Target, ribonuclease VapC from Bacillota (possibly one domain of it): MKDNRNGPRRTISVSRRYVLDACALLAFLQDEPGAQMIEDLLVADDTEVFVSAINLGEVFYVIHRSFGEAAATEVETRLLETPKVRVLEASWARVRSAAKLKAGGGISFADCFGAALANEMDAILVTSDADFRQLESDGRTRIAWLA
Starting minibinder, 94 residues: RERERERRDDDDDDDRVERKVRKVLLKIKLDLLLVLRKDFDKDEREILRKVFRAFRDFIRANPRVLDENPDDYLREFKKVIEEVVEIIERKRRR

Predicted starting complex, target first:
């Protein structure tokens, strides 16, 4: 790979970067429409998958409410032990980026963390939450829509 | 109001059964992910997904199988997945 910068750009494999929000993770976990799209991202060699810790927290409390704390802890443990899934903390820089998006209105603060993280990582946000349609329309976040 | 109460009682039991099914599906989905992340090709992964879908469809149609011991169902899923993986790997070595 010594001369990669000077070689022809024919079959360059660029890692595809994705952020999963809470609804995407829940669709996968509960086998809802779109679950196979998430599976494919999680098994592909040419993808990177990121999750905001805020959105993982949403998954935790939804599973906790539905099935109890033991089930939520099992989901948390299994996701954190999956190297493919990189959970990123809500540093103040990330909180500020989410707050800037929140100031535009129309989406919850928790949802802003997923979108802001996607922008930070130069990634595509995977979601089924229609509240993101305006953000996509404004060109502020790239989105891959679940089914 | 009496019909509404009767429907609520039936709905509560249906909700509990549905939650039990969803909880089992959650667990086998996580086990499936571990297997799908192994070095398999697209066709091999599809076979494994078909095993998952068969187990999913069966408990959705027959949720009472979970009344006795849902852990037995989870162990059966894991056993079948491991057997299918062994068959896939044996074919590769031919």
């Amino acid at each position: 790979m010594k001369d990669n910068r000077n070689g022809p750009r024919r079959t360059i494999s660029v890692s595809r970067r994705y952020v999963l929000d809470a609804c995407a993770l829940l669709a996968f976990l509960q086998d809802e429409p779109g679950a196979q799209m998430i599976e494919d991202l999680l098994v592909a060699d040419d993808t990177e998958v990121f999750v905001s810790a805020i959105n993982l927290g949403e998954v935790f409390y939804v599973i906790h409410r539905s099935f109890g704390e033991a089930a939520a802890t099992e989901v948390e443990t299994r996701l954190l032990e999956t190297p493919k899934v990189r959970v990123l903390e809500a540093s103040w820089a990330r909180v500020r980026s989410a707050a800037k998006l929140k100031a535009g209105g129309g989406i919850s603060f928790a949802d802003c963390f997923g979108a802001a993280l996607a922008n930070e990582m130069d990634a595509i946000l995977v979601t089924s939450d229609a509240d993101f349609r305006q953000l996509e329309s404004d060109g502020r976040t790239r989105i891959a829509w679940l089914a | 109001r009496e019909r509404e109460r009767e429907r609520r009682d039936d709905d509560d039991d249906d909700d509990r059964v549905e939650r039990k099914v969803r909880k089992v599906l959650l667990k086998i989905k996580l086990d499936l992910l571990l297997v799908l992340r192994k070095d398999f090709d697209k066709d091999e992964r599809e076979i494994l997904r078909k095993v998952f879908r068969a187990f999913r469809d069966f408990i959705r149609a027959n949720p009472r199988v979970l009344d006795e011991n849902p852990d037995d169902y989870l162990r059966e899923f894991k056993k079948v997945i491991e057997e299918v993986v062994e068959i896939i790997e044996r074919k590769r070595r031919r």

VapC proteins are typically the toxin half of bacterial toxin-antitoxin pairs. Every structure and every outcome below was computed, and none has been tested at the bench.

The site on the target was mostly helical. Its greasy part was formed by F28, L29, L42, V43, I63, F67, A70, A71, V75 and L79. Acidic residues D31, E39, D40 and E74 lay among these, with basic R78 and K84 nearby. The starting binder met this surface with two helices. On helix 1, L26, L30, L33 and L36 covered nonpolar residues, while K29 paired with the target's D31 and the binder's own D31 paired with the target's R78. On helix 2, R49 paired with the target's E39 and D40, R56 paired with its D31, and F52 packed against that same D31. This starting binder was the first current lead.

## R22W + K27Y

This design made two changes on helix 1, and its predicted affinity fell below that of the current lead, which stayed in place. R22 had hydrogen-bonded to the target's Q30 and packed on F67. W22 gave up the hydrogen bond but packed on Q30, I63 and F67. At 27, the lysine had rested against E74, and the tyrosine did too. The contacts alone don't explain the drop.

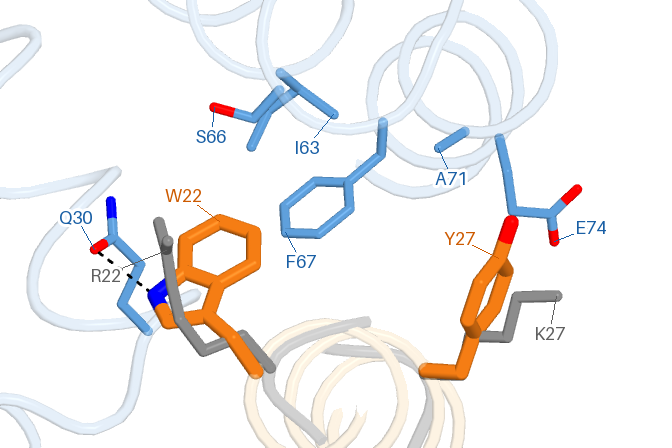
R22W and K27Y beside the target's Q30, I63, F67 and E74, with the old side chains in gray, the new ones in orange and the target's residues in blue. In every panel, a dashed line is a polar contact in that particular model; the description keeps to bonds found in a majority of the models.

## L26F + K29L

Together, these helix 1 changes were expected to hurt binding, so the current lead was kept. L26 had packed on the target's L29, F67 and V75; F26 sat against I63, A71 and V75 instead. K29 had packed on F28 and formed a salt bridge with D31. L29 of the binder still touched both, and the target's L29 as well, but the salt bridge was gone. A likely reason is that leucine has no charge to offer an acidic residue. The backbone hydrogen bond from L30 to the target's R78 was also lost.

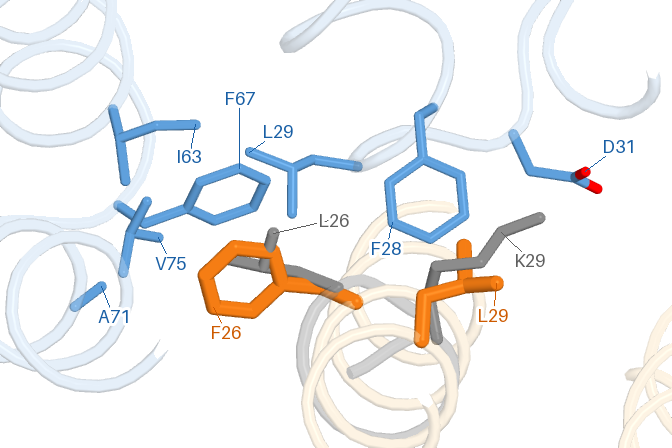
L26F and K29L near the target's F28, L29, D31, I63, F67, A71 and V75.

## L36K + R49S

With one change on each helix, the modelled interface deteriorated, and the current lead held. L36 had packed on the target's E39 and V43. K36 kept V43 and gained a salt bridge with E39. R49 had packed on Q36 and paired with both E39 and D40, whereas S49 kept only a hydrogen bond to E39. Probably the short, neutral serine could not stand in for arginine beside two acids, though the two changes were not separated.

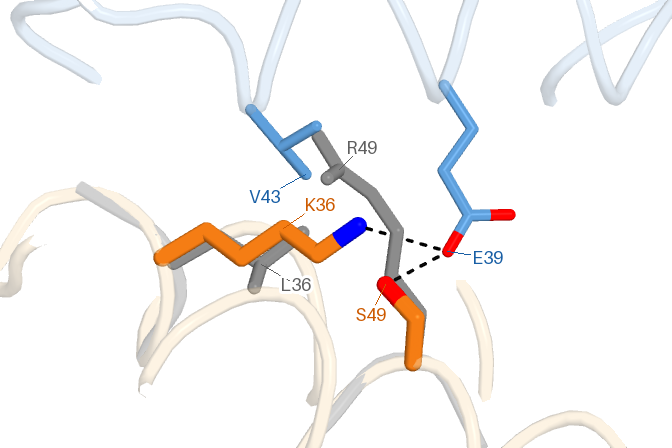
L36K and R49S near the target's E39 and V43, with the old binder laid onto the new pose.

## L26F + E46Q

Predicted affinity fell for this pair, which was not carried forward. F26 kept all the contacts of L26 with the target's L29, F67 and V75, and added I63 and A71. Residue 46, on helix 2, had no steady contact with the target before or after. Elsewhere, L36 lost its packing on E39 and F52 its packing on D31. The better coverage around F26 does not account for the lower ranking.

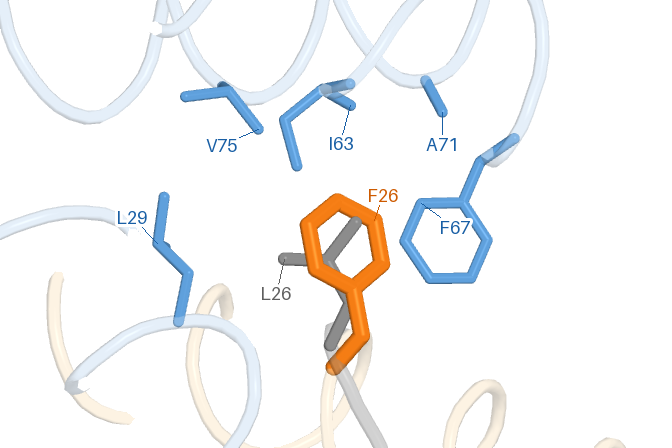
L26F among the target's L29, I63, F67, A71 and V75.

## R22L + D31N

Both changes were on helix 1, and the pair was expected to weaken binding; the current lead stayed. L22 still packed on the target's F67 but lost the arginine's hydrogen bond to Q30. The binder's D31 had formed a salt bridge with the target's R78, and N31 made no steady contact. The neutral asparagine probably gave up a useful charge pairing. The backbone hydrogen bond from L30 to R78 disappeared too.

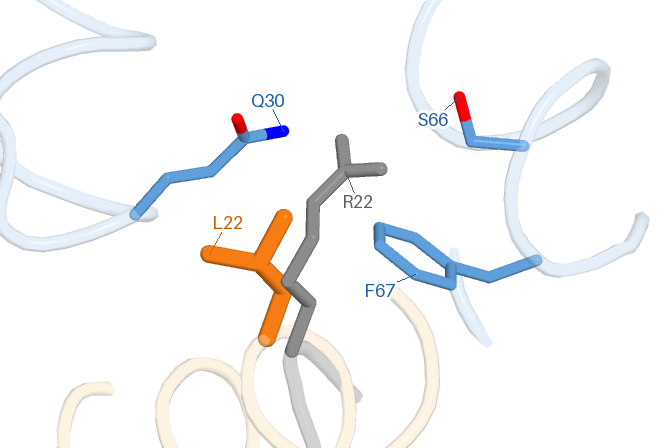
R22L near the target's Q30, S66 and F67.

## L32N + R45N

The modelled interface deteriorated with these two asparagines, leaving the current lead unchanged. L32 had only grazed the target's E39, and N32 did not reach it. R45, on helix 2, had packed on V43, a contact N45 lost. Asparagine's shorter side chain may have been unable to cover V43. Packing by L30 on L29, L36 on E39 and R37 on T82 was also lost, so the fall cannot be pinned on either change.

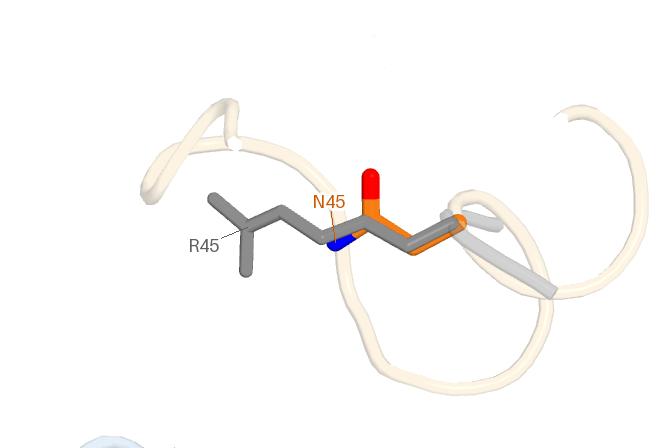
R45N with the old binder laid onto the new pose, where no target residue is close enough to be drawn.

## R22M + L26F

Predicted affinity rose, and this design became the current lead, carrying M22 and F26 forward. M22 lost the arginine's hydrogen bond to the target's Q30 but still packed on Q30 and F67. F26 kept the leucine's contacts with L29, F67 and V75 and added I63. Two uncharged side chains side by side probably suited this nonpolar patch. L26F had already appeared in two lower-ranked designs, so it cannot take the credit alone.

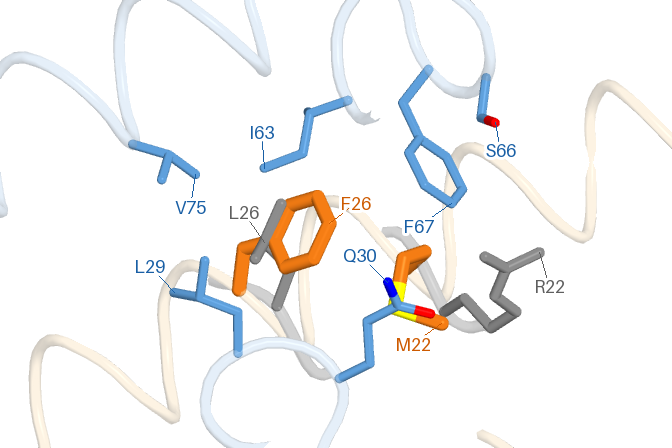
R22M and L26F near the target's L29, Q30, I63, F67 and V75.

## F52Y + R94Q

The modelled interface improved again, and both changes joined the current lead. On helix 2, F52 had packed on the target's D31. Y52 kept that packing and added a hydrogen bond to the same residue, a plausible benefit of putting a polar hydroxyl near an acid. Residue 94, at the binder's loose C-terminal end, touched nothing steadily in either form, though its share in the gain was not tested separately.

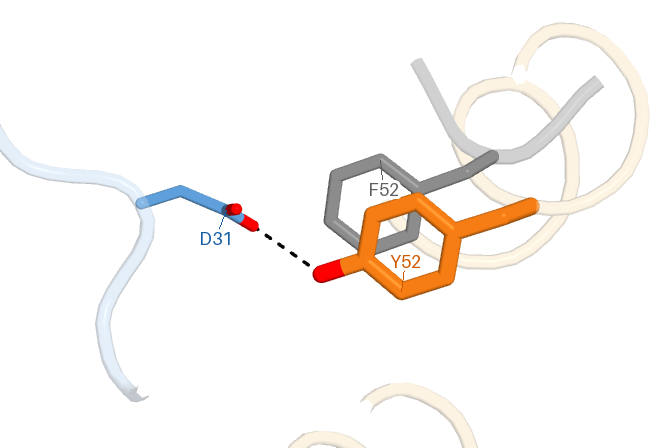
F52Y beside the target's D31.

## L32I + Y52K

This design was expected to hurt binding badly, and the current lead was retained. K52 formed a salt bridge with the target's D31, replacing the tyrosine's packing and hydrogen bond. Charge pairing alone was probably a poor substitute for an aromatic ring that also hydrogen-bonded. L32 had barely reached E39, and I32 made no steady contact. F26 also lost Q30 and L33 lost F28, so position 52 may not explain the whole drop.

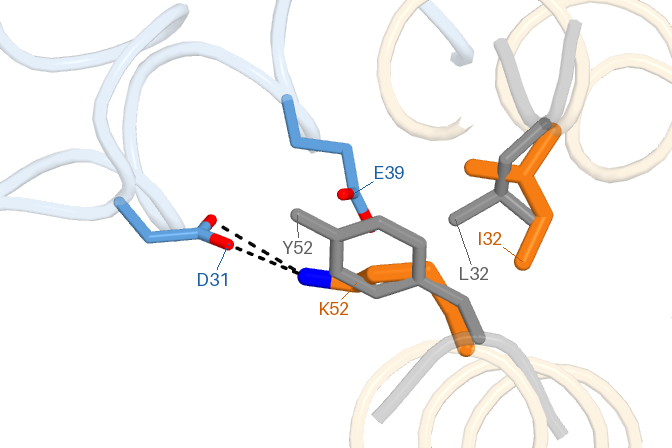
L32I and Y52K near the target's D31 and E39.

## L34Y + R45Q

Predicted affinity was essentially unchanged, and the current lead stayed. L34 had only brushed the target's R78, and Y34 made no steady contact. R45 had packed on V43, while Q45 just grazed it. Both positions seem to have contributed little to begin with, which would fit the flat result.

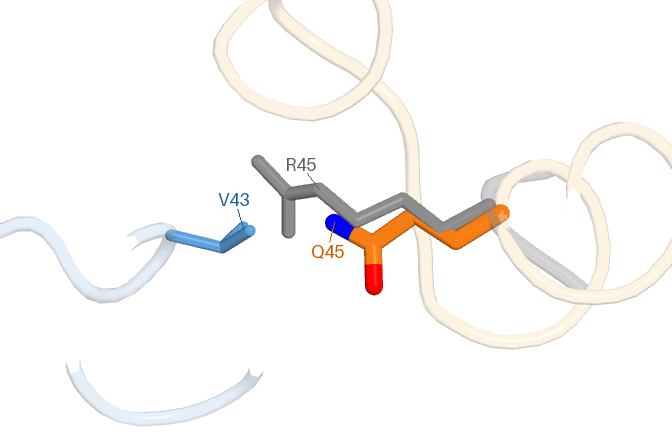
R45Q near the target's V43.

## E18D + D31K

A large fall in predicted affinity followed these two helix 1 changes, and neither was kept. E18 had packed on the target's F67, but the shorter D18 did not. The binder's D31 had paired with the target's R78; K31 lost that pairing and put a positive charge where a negative one had faced the arginine. Repulsion between like charges is a likely contributor. A new salt bridge between K29 and E39 did not make up for it.

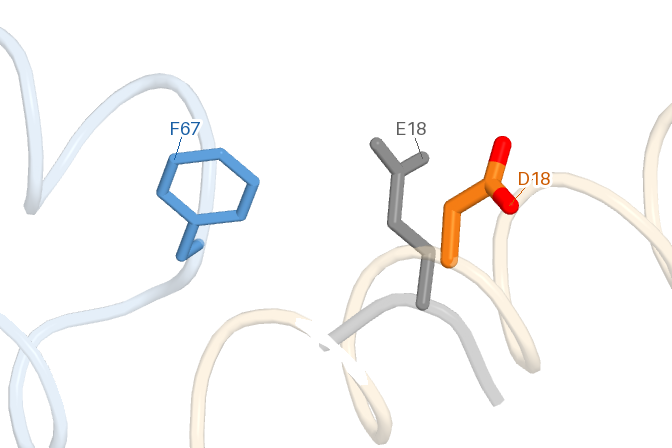
E18D near the target's F67.

## M22L + K29Y

The modelled interface deteriorated sharply, so the current lead remained. M22 had packed on the target's F67, and K29 had packed on F28 and paired with D31. With L22 and Y29 in place, the model did not settle on a dependable placement of the binder, so the new contacts cannot be read. Losing the lysine's charge beside D31 may have mattered, but the contacts cannot show it.

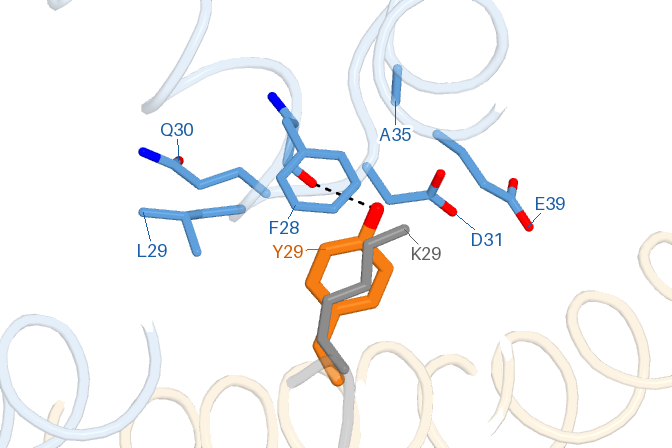
K29Y near the target's F28, L29, Q30, D31, A35 and E39.

## K27E + L30F

Predicted affinity rose, and E27 and F30 entered the current lead. L30 had packed on the target's L29 and R78 and made a backbone hydrogen bond to R78. F30 lost that bond, kept the packing and reached L79 as well. The larger aromatic ring probably covered more nonpolar surface. E27 still packed on E74 despite its matching negative charge, which would not normally be expected to help. K23 gained packing on E74, and K29 gained a hydrogen bond to the backbone of F28. The two changes were never separated.

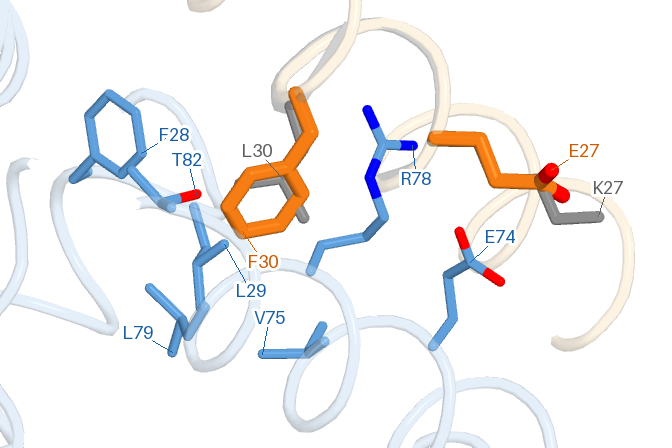
K27E and L30F near the target's L29, E74, V75, R78 and L79.

## R19N + R56K

This design ranked level with the current lead, which was kept. N19 packed on the target's F67 as R19 had, and added a hydrogen bond to its backbone. K56, on helix 2, preserved the arginine's salt bridge with D31 and also packed on it. Keeping the positive charge at 56 probably helped hold the result steady. D14 gained contacts with E69 and A70, while E18 lost F67.

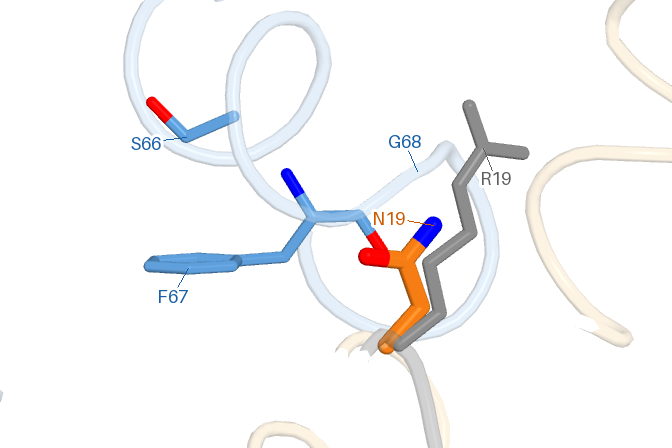
R19N near the target's S66, F67 and G68.

## E18L + M22I

No real change in binding was predicted, and the current lead stood. E18 had packed on the target's F67, a contact L18 did not make. I22 packed on F67 just as M22 had, while F26 lost its own contact there. Similar greasy side chains at 22 may be interchangeable, although the paired change leaves some doubt.

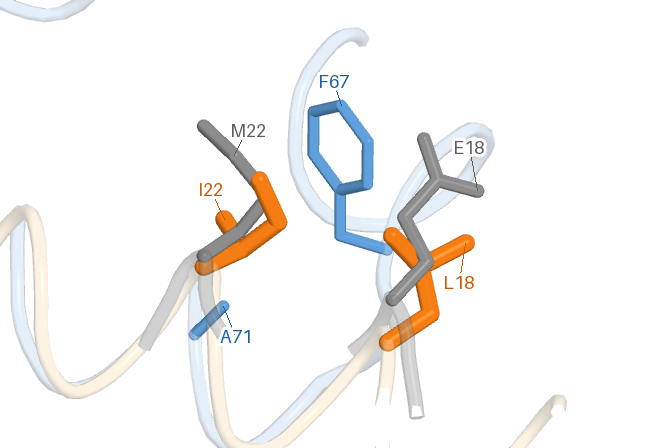
E18L and M22I near the target's F67 and A71.

## The overall best

The last current lead was the best design overall, with R22M + L26F + F52Y + R94Q + K27E + L30F relative to the start. Its predicted affinity was far higher than the starting binder's.

Final design: RERERERRDDDDDDDRVERKVMKVLFEIKFDLLLVLRKDFDKDEREILRKVYRAFRDFIRANPRVLDENPDDYLREFKKVIEEVVEIIERKRRQ

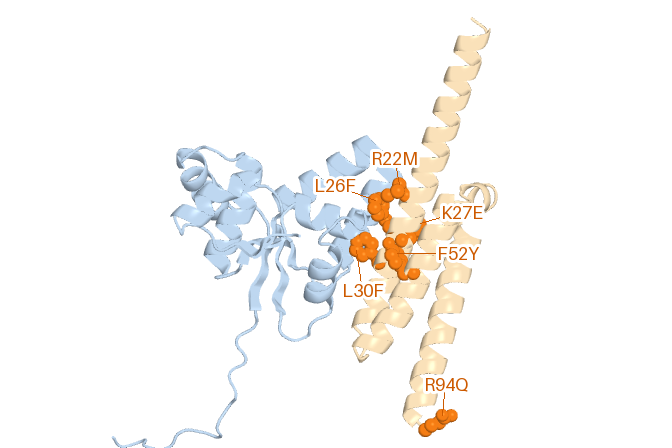
The whole final complex, with the target in pale blue, the binder in pale orange and the side chains that differ from the start as orange spheres.

## What this target wants

The predictions favor a greasy stripe along helix 1, with charges placed to match those around it. At 22 and 26, methionine and phenylalanine did well together against the target's F67, I63 and V75, though phenylalanine at 26 did not help in every setting. At 30, a large aromatic looks promising over L29 and L79, but it was tested only alongside K27E.

The target's D31 appears to want a positive charge from 29 and 56, plus tyrosine at 52 for packing and a hydrogen bond. Both replacements of K29 ranked lower, whereas lysine served as well as arginine at 56. The target's R78 seems to want an acid at the binder's 31: neutral and positive replacements both came in worse designs. Arginine at 49 suits E39 and D40 better than serine, as far as a paired test can show.

The predictions advise against removing these charge pairs or trading Y52 for lysine. Positions 19, 34 and 45 look more forgiving, although asparagine at 45 appeared in a weaker design. A new contact is no guarantee: several designs gained contacts and still ranked lower.